Designing an antibody against a PhnA protein

How can an antibody grip a surface where positive and negative charges sit side by side? This site on a PhnA protein from unclassified Deltaproteobacteria mixes arginines and acidic residues with exposed backbone and a few nonpolar patches, so a side chain that suits one neighbor may repel the next. All structures and binding changes here are computed predictions, not experimental observations.

Target sequence: MARGLDRHRERLEALSLLGKNLTRRAGAKCELCEGTVGKVAALEIPPLPEEPEIERCALLCESCHRVVDGGRLSPDDLRFLETSAWSDLPVVQVMSVRLLRRLAEDSVHWASSLLDSLYLSPEVEEWLKAK

Starting antibody Fv: VH: QVQLQQSGAELVKPGASVKLSCKASGYTFTDYAMYWVKQRPGQGLEWIGEILPRRDDTNFNEKFKSKATLTVDKSSSTAYMQLSSLTSEDSAVYYCTRMNYRDYWGQGTLVTVSA VL: DIQMTQSPASLSVSVGETVTITCRASENINNKLAWYQQKQGKSPQLLVYAASSLRDGVPSRFSGSGSGTQYSLKINSLQSEDFGSYYCQHYSVTTWTFGGGTKLEIK

The two are predicted to dock like this:
């Protein structure tokens, strides 16, 4: 059905437009680690909404992109989560909580402690449930 | 508990292909990359590549880009590695591994390439 | 690509001795280095990450050190269960490179 291909093209075009606004929101820095080294690129954070939304996207460096997608990273490289987990941006808090949960699953105690102290807004809680 | 169960030993002829499997359990499959490692008998470890199951993103050691194909089946939480155009140099034990703070390894699959 | 040169290739030592295994990177790897132990017939196991951080549950007789291009794994007061092969590994966002390995044998 050609309508499916048209919607896919429309989504890619919408994501491209969001890239300018996302870069402005992020100050051209990685929104997770706040680093400026290397390239940053937009990533949609699941679950994906029907239409692309800037609130569900993050601008990430290559290493944070891979970590968010499940790539290997040592706990010492993720201490920035002690800052990002308190972000006012729901998407940043969601990414941070998901990473903290992965570390806690492997018995990383500082991650478990941070999770226990976090306040999560209803929006973030609902997002985390909807896997 | 995290477990990685690999498929059984393979005896194959030169020029053939083989597809190895690694079934994961005990964790959310799409949250973690799967890595593949080669070890020839009596030799060291070589990294082959990785696959990120959420979006099927792969990354390879350049040596293995034309040799190995990595795929996943999310519904069965299973990672696959296909090795093509087999030669005697491909005779090895192949491991799958999930890495984070703790490492979990499959038991290894022996591939023997014999004329 | 980053190359890892590991030495020695083998050591013959007795229980109770202290050993040091070294690993040299072809360029600065900024402490992105791991050490693995592989016992005969078994899968590898992570011992050290980030050059000097011991994974939880690894005995304190193991220690990692180094920076830049030079790294070491030290085993104090070797135990019978420590014999096997040891590998260093550089890890990056996109690639892994293992050293050639060190076989630690009973004298």
């Amino acid at each position: 059905m050609a309508r499916g291909l048209d919607r896919h093209r429309e989504r890619l075009e919408a994501l491209s437009l969001l890239g300018k606004n996302l870069t402005r929101r992020a100050g051209a820095k990685c929104e997770l680690c706040e680093g400026t080294v290397g390239k940053v690129a937009a990533l949609e954070i699941p679950p994906l909404p029907e239409e692309p939304e800037i609130e569900r996207c993050a601008l990430l460096c290559e290493s944070c992109h891979r970590v968010v997608d499940g790539g290997r990273l040592s706990p010492d490289d993720l201490r920035f989560l002690e800052t990002s987990a308190w972000s006012d941006l729901p998407v940043v808090q969601v990414m941070s909580v998901r990473l903290l949960r992965r570390l806690a699953e492997d018995s990383v105690h500082w991650a478990s402690s941070l999770l226990d102290s976090l306040y999560l807004s209803p929006e973030v809680e609902e997002w985390l449930k909807a896997k | 508990q995290v477990q990685l169960q690999q498929s059984g030993a393979e005896l194959v002829k030169p020029g053939a292909s083989v597809k190895l499997s690694c079934k994961a359990s005990g964790y959310t499959f799409t949250d973690y990359a799967m890595y593949w490692v080669k070890q020839r008998p009596g030799q060291g470890l070589e990294w082959i590549g990785e696959i990120l199951p959420r979006r099927d993103d792969t990354n390879f050691n350049e040596k293995f880009k034309s040799k190995a194909t990595l795929t996943v089946d999310k519904s069965s939480s299973t990672a696959y590695m296909q090795l093509s155009s087999l030669t005697s140099e491909d005779s090895a034990v192949y491991y799958c591994t999930r890495m984070n703070y703790r490492d979990y390894w499959g038991q290894g699959t022996l591939v023997t390439v014999s004329a | 690509d980053i190359q890892m040169t590991q030495s020695p290739a083998s050591l013959s030592v007795s229980v109770g001795e202290t050993v040091t295994i070294t690993c040299r990177a072809s360029e600065n790897i900024n402490n992105k280095l791991a050490w693995y132990q592989q016992k005969q017939g078994k899968s590898p196991q992570l011992l050290v990450y980030a050059a000097s951080s011991l994974r939880d549950g690894v005995p304190s007789r193991f220690s990692g050190s180094g920076s830049g291009t030079q790294y070491s794994l030290k085993i104090n007061s070797l135990q019978s269960e420590d014999f096997g092969s040891y590998y260093c590994q550089h890890y990056s966002v996109t690639t892994w490179t293992f050293g050639g390995g060190t076989k630690l044998e009973i004298k």

Numbering runs sequentially along each chain. Antibody residues are marked heavy or light, and all others belong to the target. Each trial is compared with the current lead, initially the starting design.

What does heavy R55->A do? It is predicted to weaken binding greatly. The CDR-H2 arginine lies against target L43 and forms a salt bridge with D69, and the variant cannot be placed reliably on the target. Alanine has neither the reach nor the charge for those contacts, which probably explains the loss.

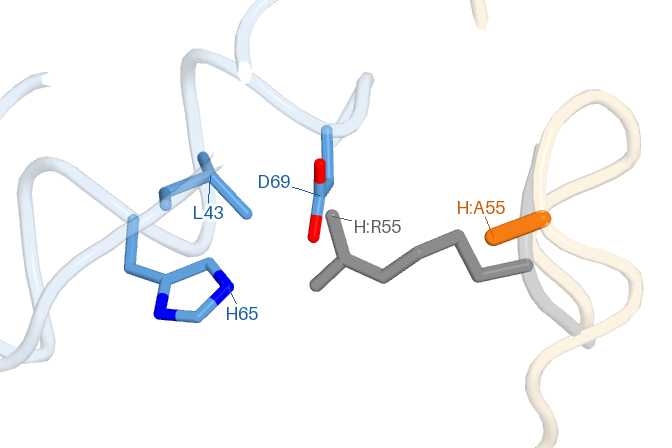
Heavy R55->A near target L43, H65 and D69, with the old side chain gray, the new one orange and target residues blue. Only one of the repeated predictions is pictured each time, with dashes for its possible hydrogen bonds; some don't hold up in repeat predictions, and the text doesn't count them.

How does heavy Y32->R fare in CDR-H1? It ranks about the same and is not kept. The tyrosine rests on target R102 and hydrogen-bonds to E105. Arginine forms salt bridges with E105 and D106 but brings its positive charge close to R102, while heavy N100 loses its hydrogen bonds to that residue. The gains and costs appear to cancel.

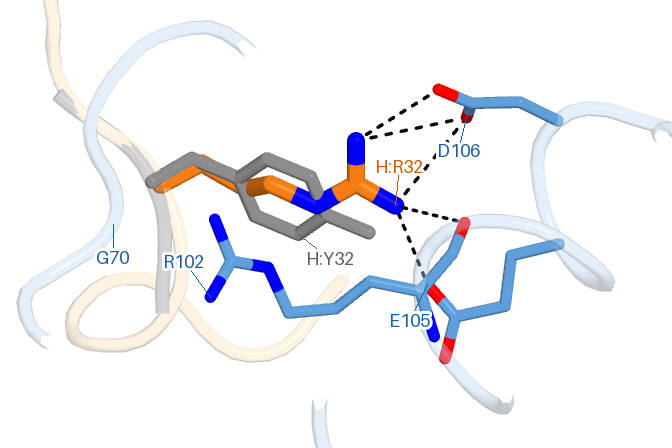
Heavy Y32->R beside target R102, E105 and D106.

What comes of heavy Y101->H + heavy Y104->R + light V93->I? Affinity is expected to fall sharply. In the current lead, heavy Y101 in CDR-H3 covers target P75, D106 and V108, heavy Y104 grazes D106, and light V93 in CDR-L3 meets E62, S63 and R66. The variant has no dependable pose. A smaller, more polar histidine may cover the proline and valine poorly, but the blame cannot be assigned.

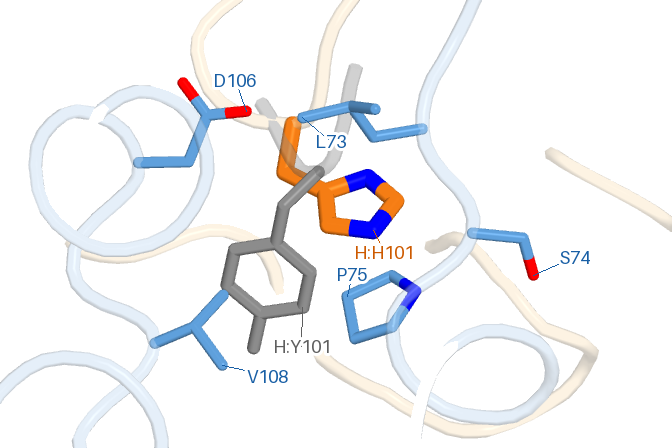
Heavy Y101->H among target P75, D106 and V108.

And heavy Y27->N + heavy L52->I? The modelled interface improves, and this becomes the current lead. In CDR-H1, a tyrosine that only brushes target E105 gives way to an asparagine that hydrogen-bonds to it. In CDR-H2, isoleucine sits against D69 as leucine does. Heavy Y35 gains a hydrogen bond to R66, though heavy R98 loses its salt bridge to D106. An amide suits the E105 carboxylate, but neither swap is tested alone.

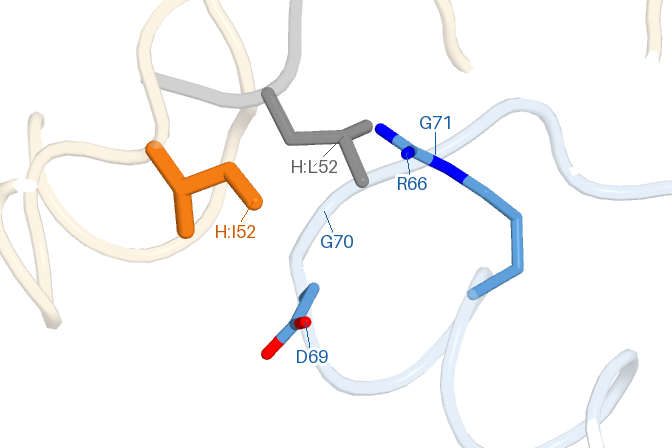
Heavy L52->I near target R66, D69 and G70.

What happens with heavy I52->G + heavy Y101->R + light S92->R? The design ranks far worse, and its position on the target is uncertain. Glycine removes the side chain that meets target D69, and arginine replaces the aromatic ring over P75 and V108 with a charged group. Either could be costly, as could the added charge at light 92, where serine has no regular contact.

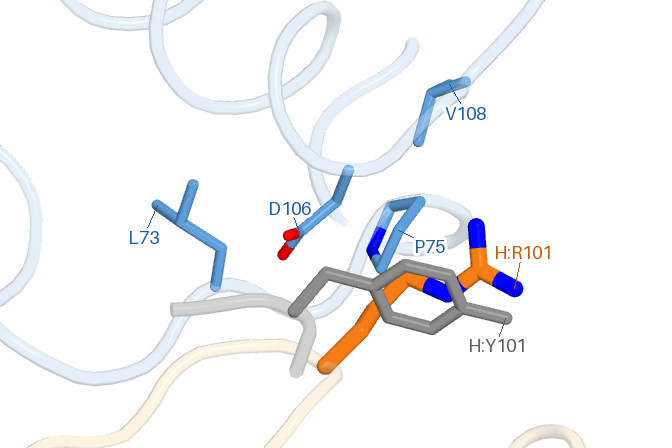
Heavy Y101->R beside target P75, D106 and V108.

Where does heavy I52->L + heavy P53->I + light V93->I lead? Predicted binding is essentially unchanged, so the current lead stays. Leucine keeps the contact with target D69, and heavy 53 stays out of the interface with either residue. Light I93 leans on E62 and R66 but lacks the valine's backbone hydrogen bond to R66. These nonpolar exchanges seem tolerable, at least together.

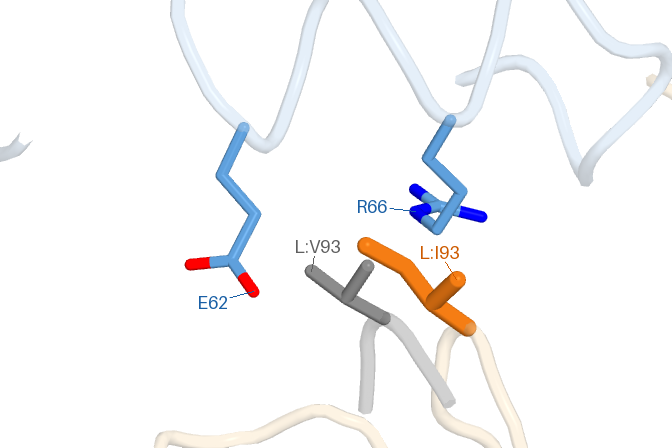
Light V93->I next to target E62 and R66.

What about heavy R54->D + heavy N100->S + light R55->M? The set is predicted to strengthen binding, and all three swaps are carried forward. Heavy R54 in CDR-H2 sits uncomfortably near the like charge of target R98. Aspartate keeps the contact with P46 and forms a salt bridge with K131, which heavy T30 and heavy D31 now engage too.

In CDR-H3, serine retains the asparagine's hydrogen bonds to the L73 backbone and to D106, but gives up R102. Light 55 has no lasting contact before or after. The charge reversal at heavy 54 is a plausible source of the gain, although it is not isolated.

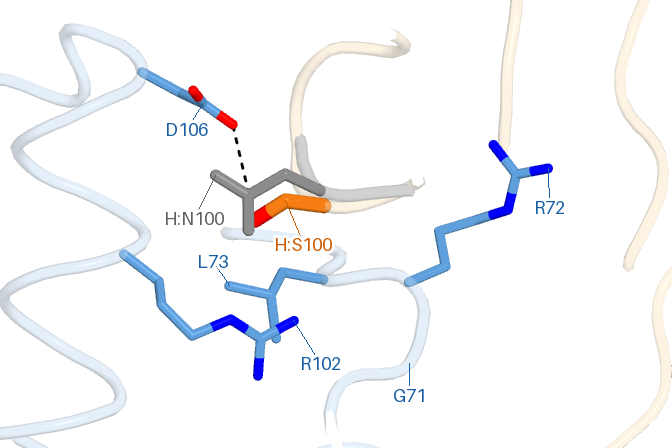
Heavy N100->S among target L73, R102 and D106.

How does the design respond to heavy M99->Y + light V93->D? The modelled interface deteriorates badly. In CDR-H3, tyrosine rests on target R72 as methionine does and adds a backbone hydrogen bond to R102. Light D93, however, only skims R66, losing the valine's close fit and backbone hydrogen bond, and heavy Y104 loses its hydrogen bond to D106. An acid near an arginine need not form a salt bridge, and nearby E62 may disfavor it here.

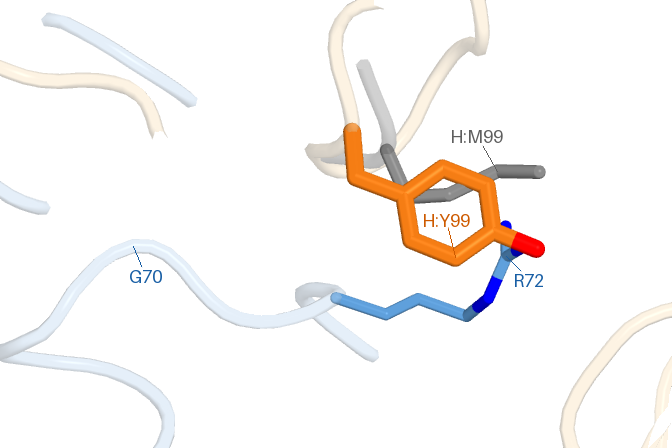
Heavy M99->Y near target G70 and R72.

What is the effect of heavy E50->R? It is expected to reduce affinity severely. The CDR-H2 glutamate forms a salt bridge with target R66, and no trustworthy pose emerges with arginine in its place. The likely cause is that an attraction has become a repulsion between bulky positive side chains.

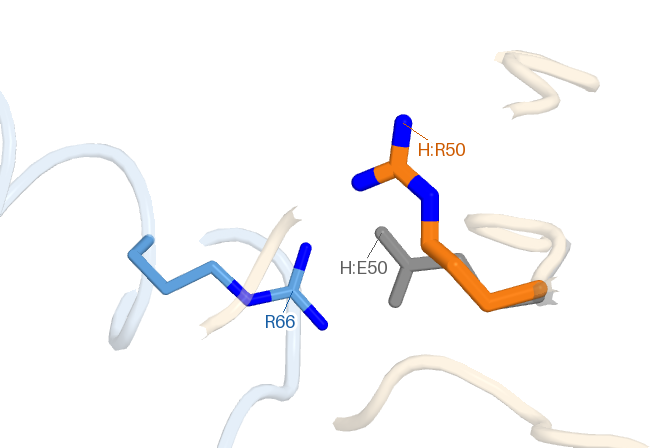
Heavy E50->R laid onto the earlier design's pose, with target R66.

How does heavy Y32->N compare? It ranks better and joins the current lead. Asparagine gives up the tyrosine's hydrogen bond to target E105 but makes one to R102 while still lying against it. Meanwhile heavy V2 and heavy N27 gain contacts with E105, and heavy T28 with R101, although heavy M99 loosens from R72 and light Y49 from P75. A small neutral amide may let CDR-H1 settle against this helix without the repulsion that arginine brings to the same position.

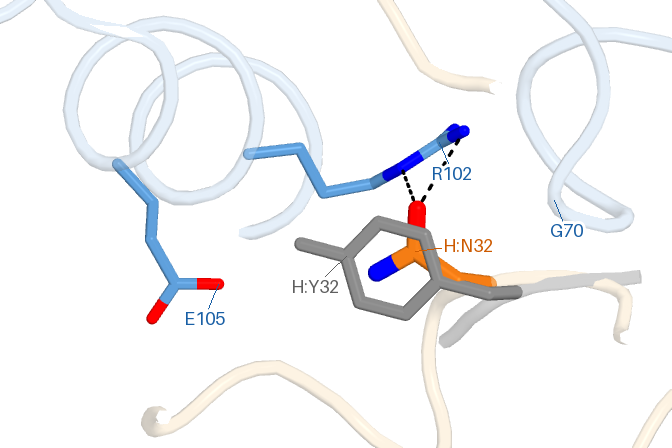
Heavy Y32->N beside target R102 and E105.

What follows from heavy N27->G + heavy D31->P, both in CDR-H1? The pair is predicted to weaken binding. Heavy 27 loses its backbone hydrogen bond to target E105. Proline touches G70 and R102 but lacks the aspartate's salt bridge to K131 and backbone hydrogen bond to R102. Heavy T28 gains a backbone bond to E105 yet slips off R101 and R102. Both the lost charge and the altered backbone flexibility may contribute.

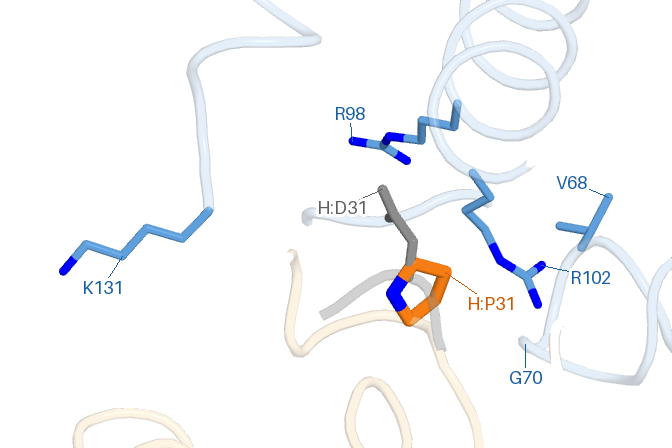
Heavy D31->P near target G70, R98, R102 and K131.

And if the swaps are heavy I52->D + heavy Y104->N? Predicted affinity drops steeply, and the complex cannot be modelled with confidence. Aspartate puts a negative charge where isoleucine meets target D69, inviting repulsion. Asparagine may be too short to replace the tyrosine, which lies against D106 and hydrogen-bonds to it. Their separate effects are unknown.

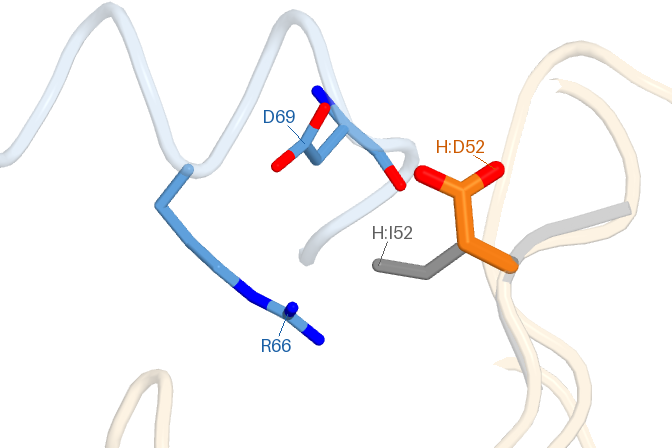
Heavy I52->D laid onto the earlier design's pose, with target R66 and D69.

What does heavy M99->Y do by itself? It ranks worse. Methionine now only brushes target G70, G71, R72 and R102, whereas tyrosine presses against R72, so the contacts do not explain the result. The larger fall in the earlier pairing hints that light V93->D carries its own cost, though that trial starts from a different lead.

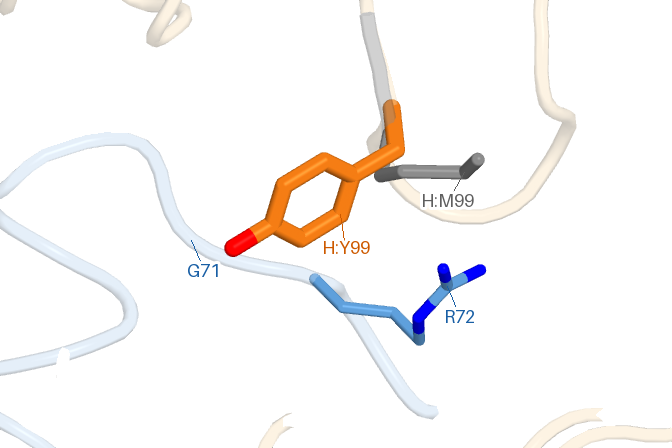
Heavy M99->Y beside target G71 and R72.

What results from heavy N27->G + heavy R55->G + heavy Y104->W? The modelled interface deteriorates greatly. Heavy G27 again loses the backbone bond to target E105, and tryptophan only grazes D106, without the tyrosine's hydrogen bond. Heavy G55 abandons the arginine's contacts with L43 and P46, its hydrogen bond to the E44 backbone and its salt bridge with D69. That loss fits the alanine result, though the other swaps may add to it.

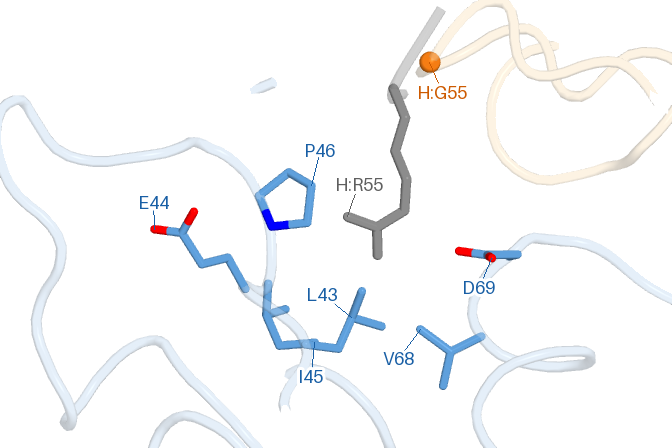
Heavy R55->G near target L43, E44, P46 and D69.

Which design comes out best? It carries heavy Y27->N + heavy Y32->N + heavy L52->I + heavy R54->D + heavy N100->S + light R55->M. It ranks far better than the start, and its interface is predicted with confidence.

Final antibody Fv: VH: QVQLQQSGAELVKPGASVKLSCKASGNTFTDNAMYWVKQRPGQGLEWIGEIIPDRDDTNFNEKFKSKATLTVDKSSSTAYMQLSSLTSEDSAVYYCTRMSYRDYWGQGTLVTVSA VL: DIQMTQSPASLSVSVGETVTITCRASENINNKLAWYQQKQGKSPQLLVYAASSLMDGVPSRFSGSGSGTQYSLKINSLQSEDFGSYYCQHYSVTTWTFGGGTKLEIK

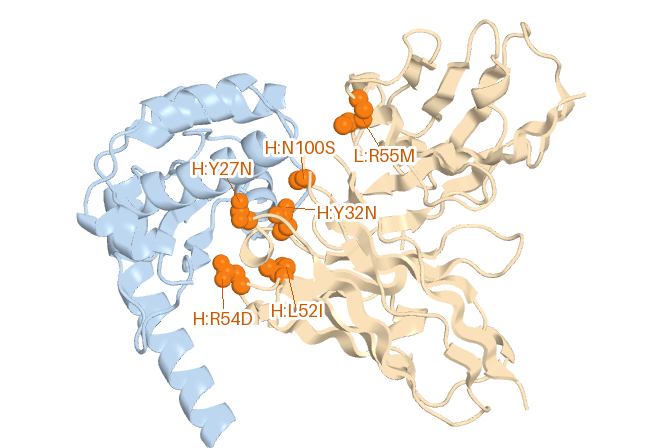
The whole final complex, with the target pale blue, the antibody pale orange and side chains that differ from the start as orange spheres.

So what does this target want from a binder? The predictions most clearly favor an acid at heavy 50 for target R66, a long positive side chain at heavy 55 for D69, and a small neutral amide at heavy 32 for R102. With evidence only from combined swaps, they also favor acids at heavy 31 and 54 facing K131, asparagine at heavy 27 by E105, serine at heavy 100 by L73 and D106, and branched nonpolar residues at heavy 52 and light 93. The same caution applies to tyrosine at heavy 101, over P75 and V108, and at heavy 104, beside D106.

Heavy A33 bonding to the G70 backbone, and light Y36, light Q89 and light Y91 surrounding R72, complete the modelled grip but are untested. The predictions argue against shortening heavy 55, placing tyrosine at heavy 99, or setting like charges face to face. On this mixed surface, they favor matching each side chain to all its neighbors over simply adding contacts.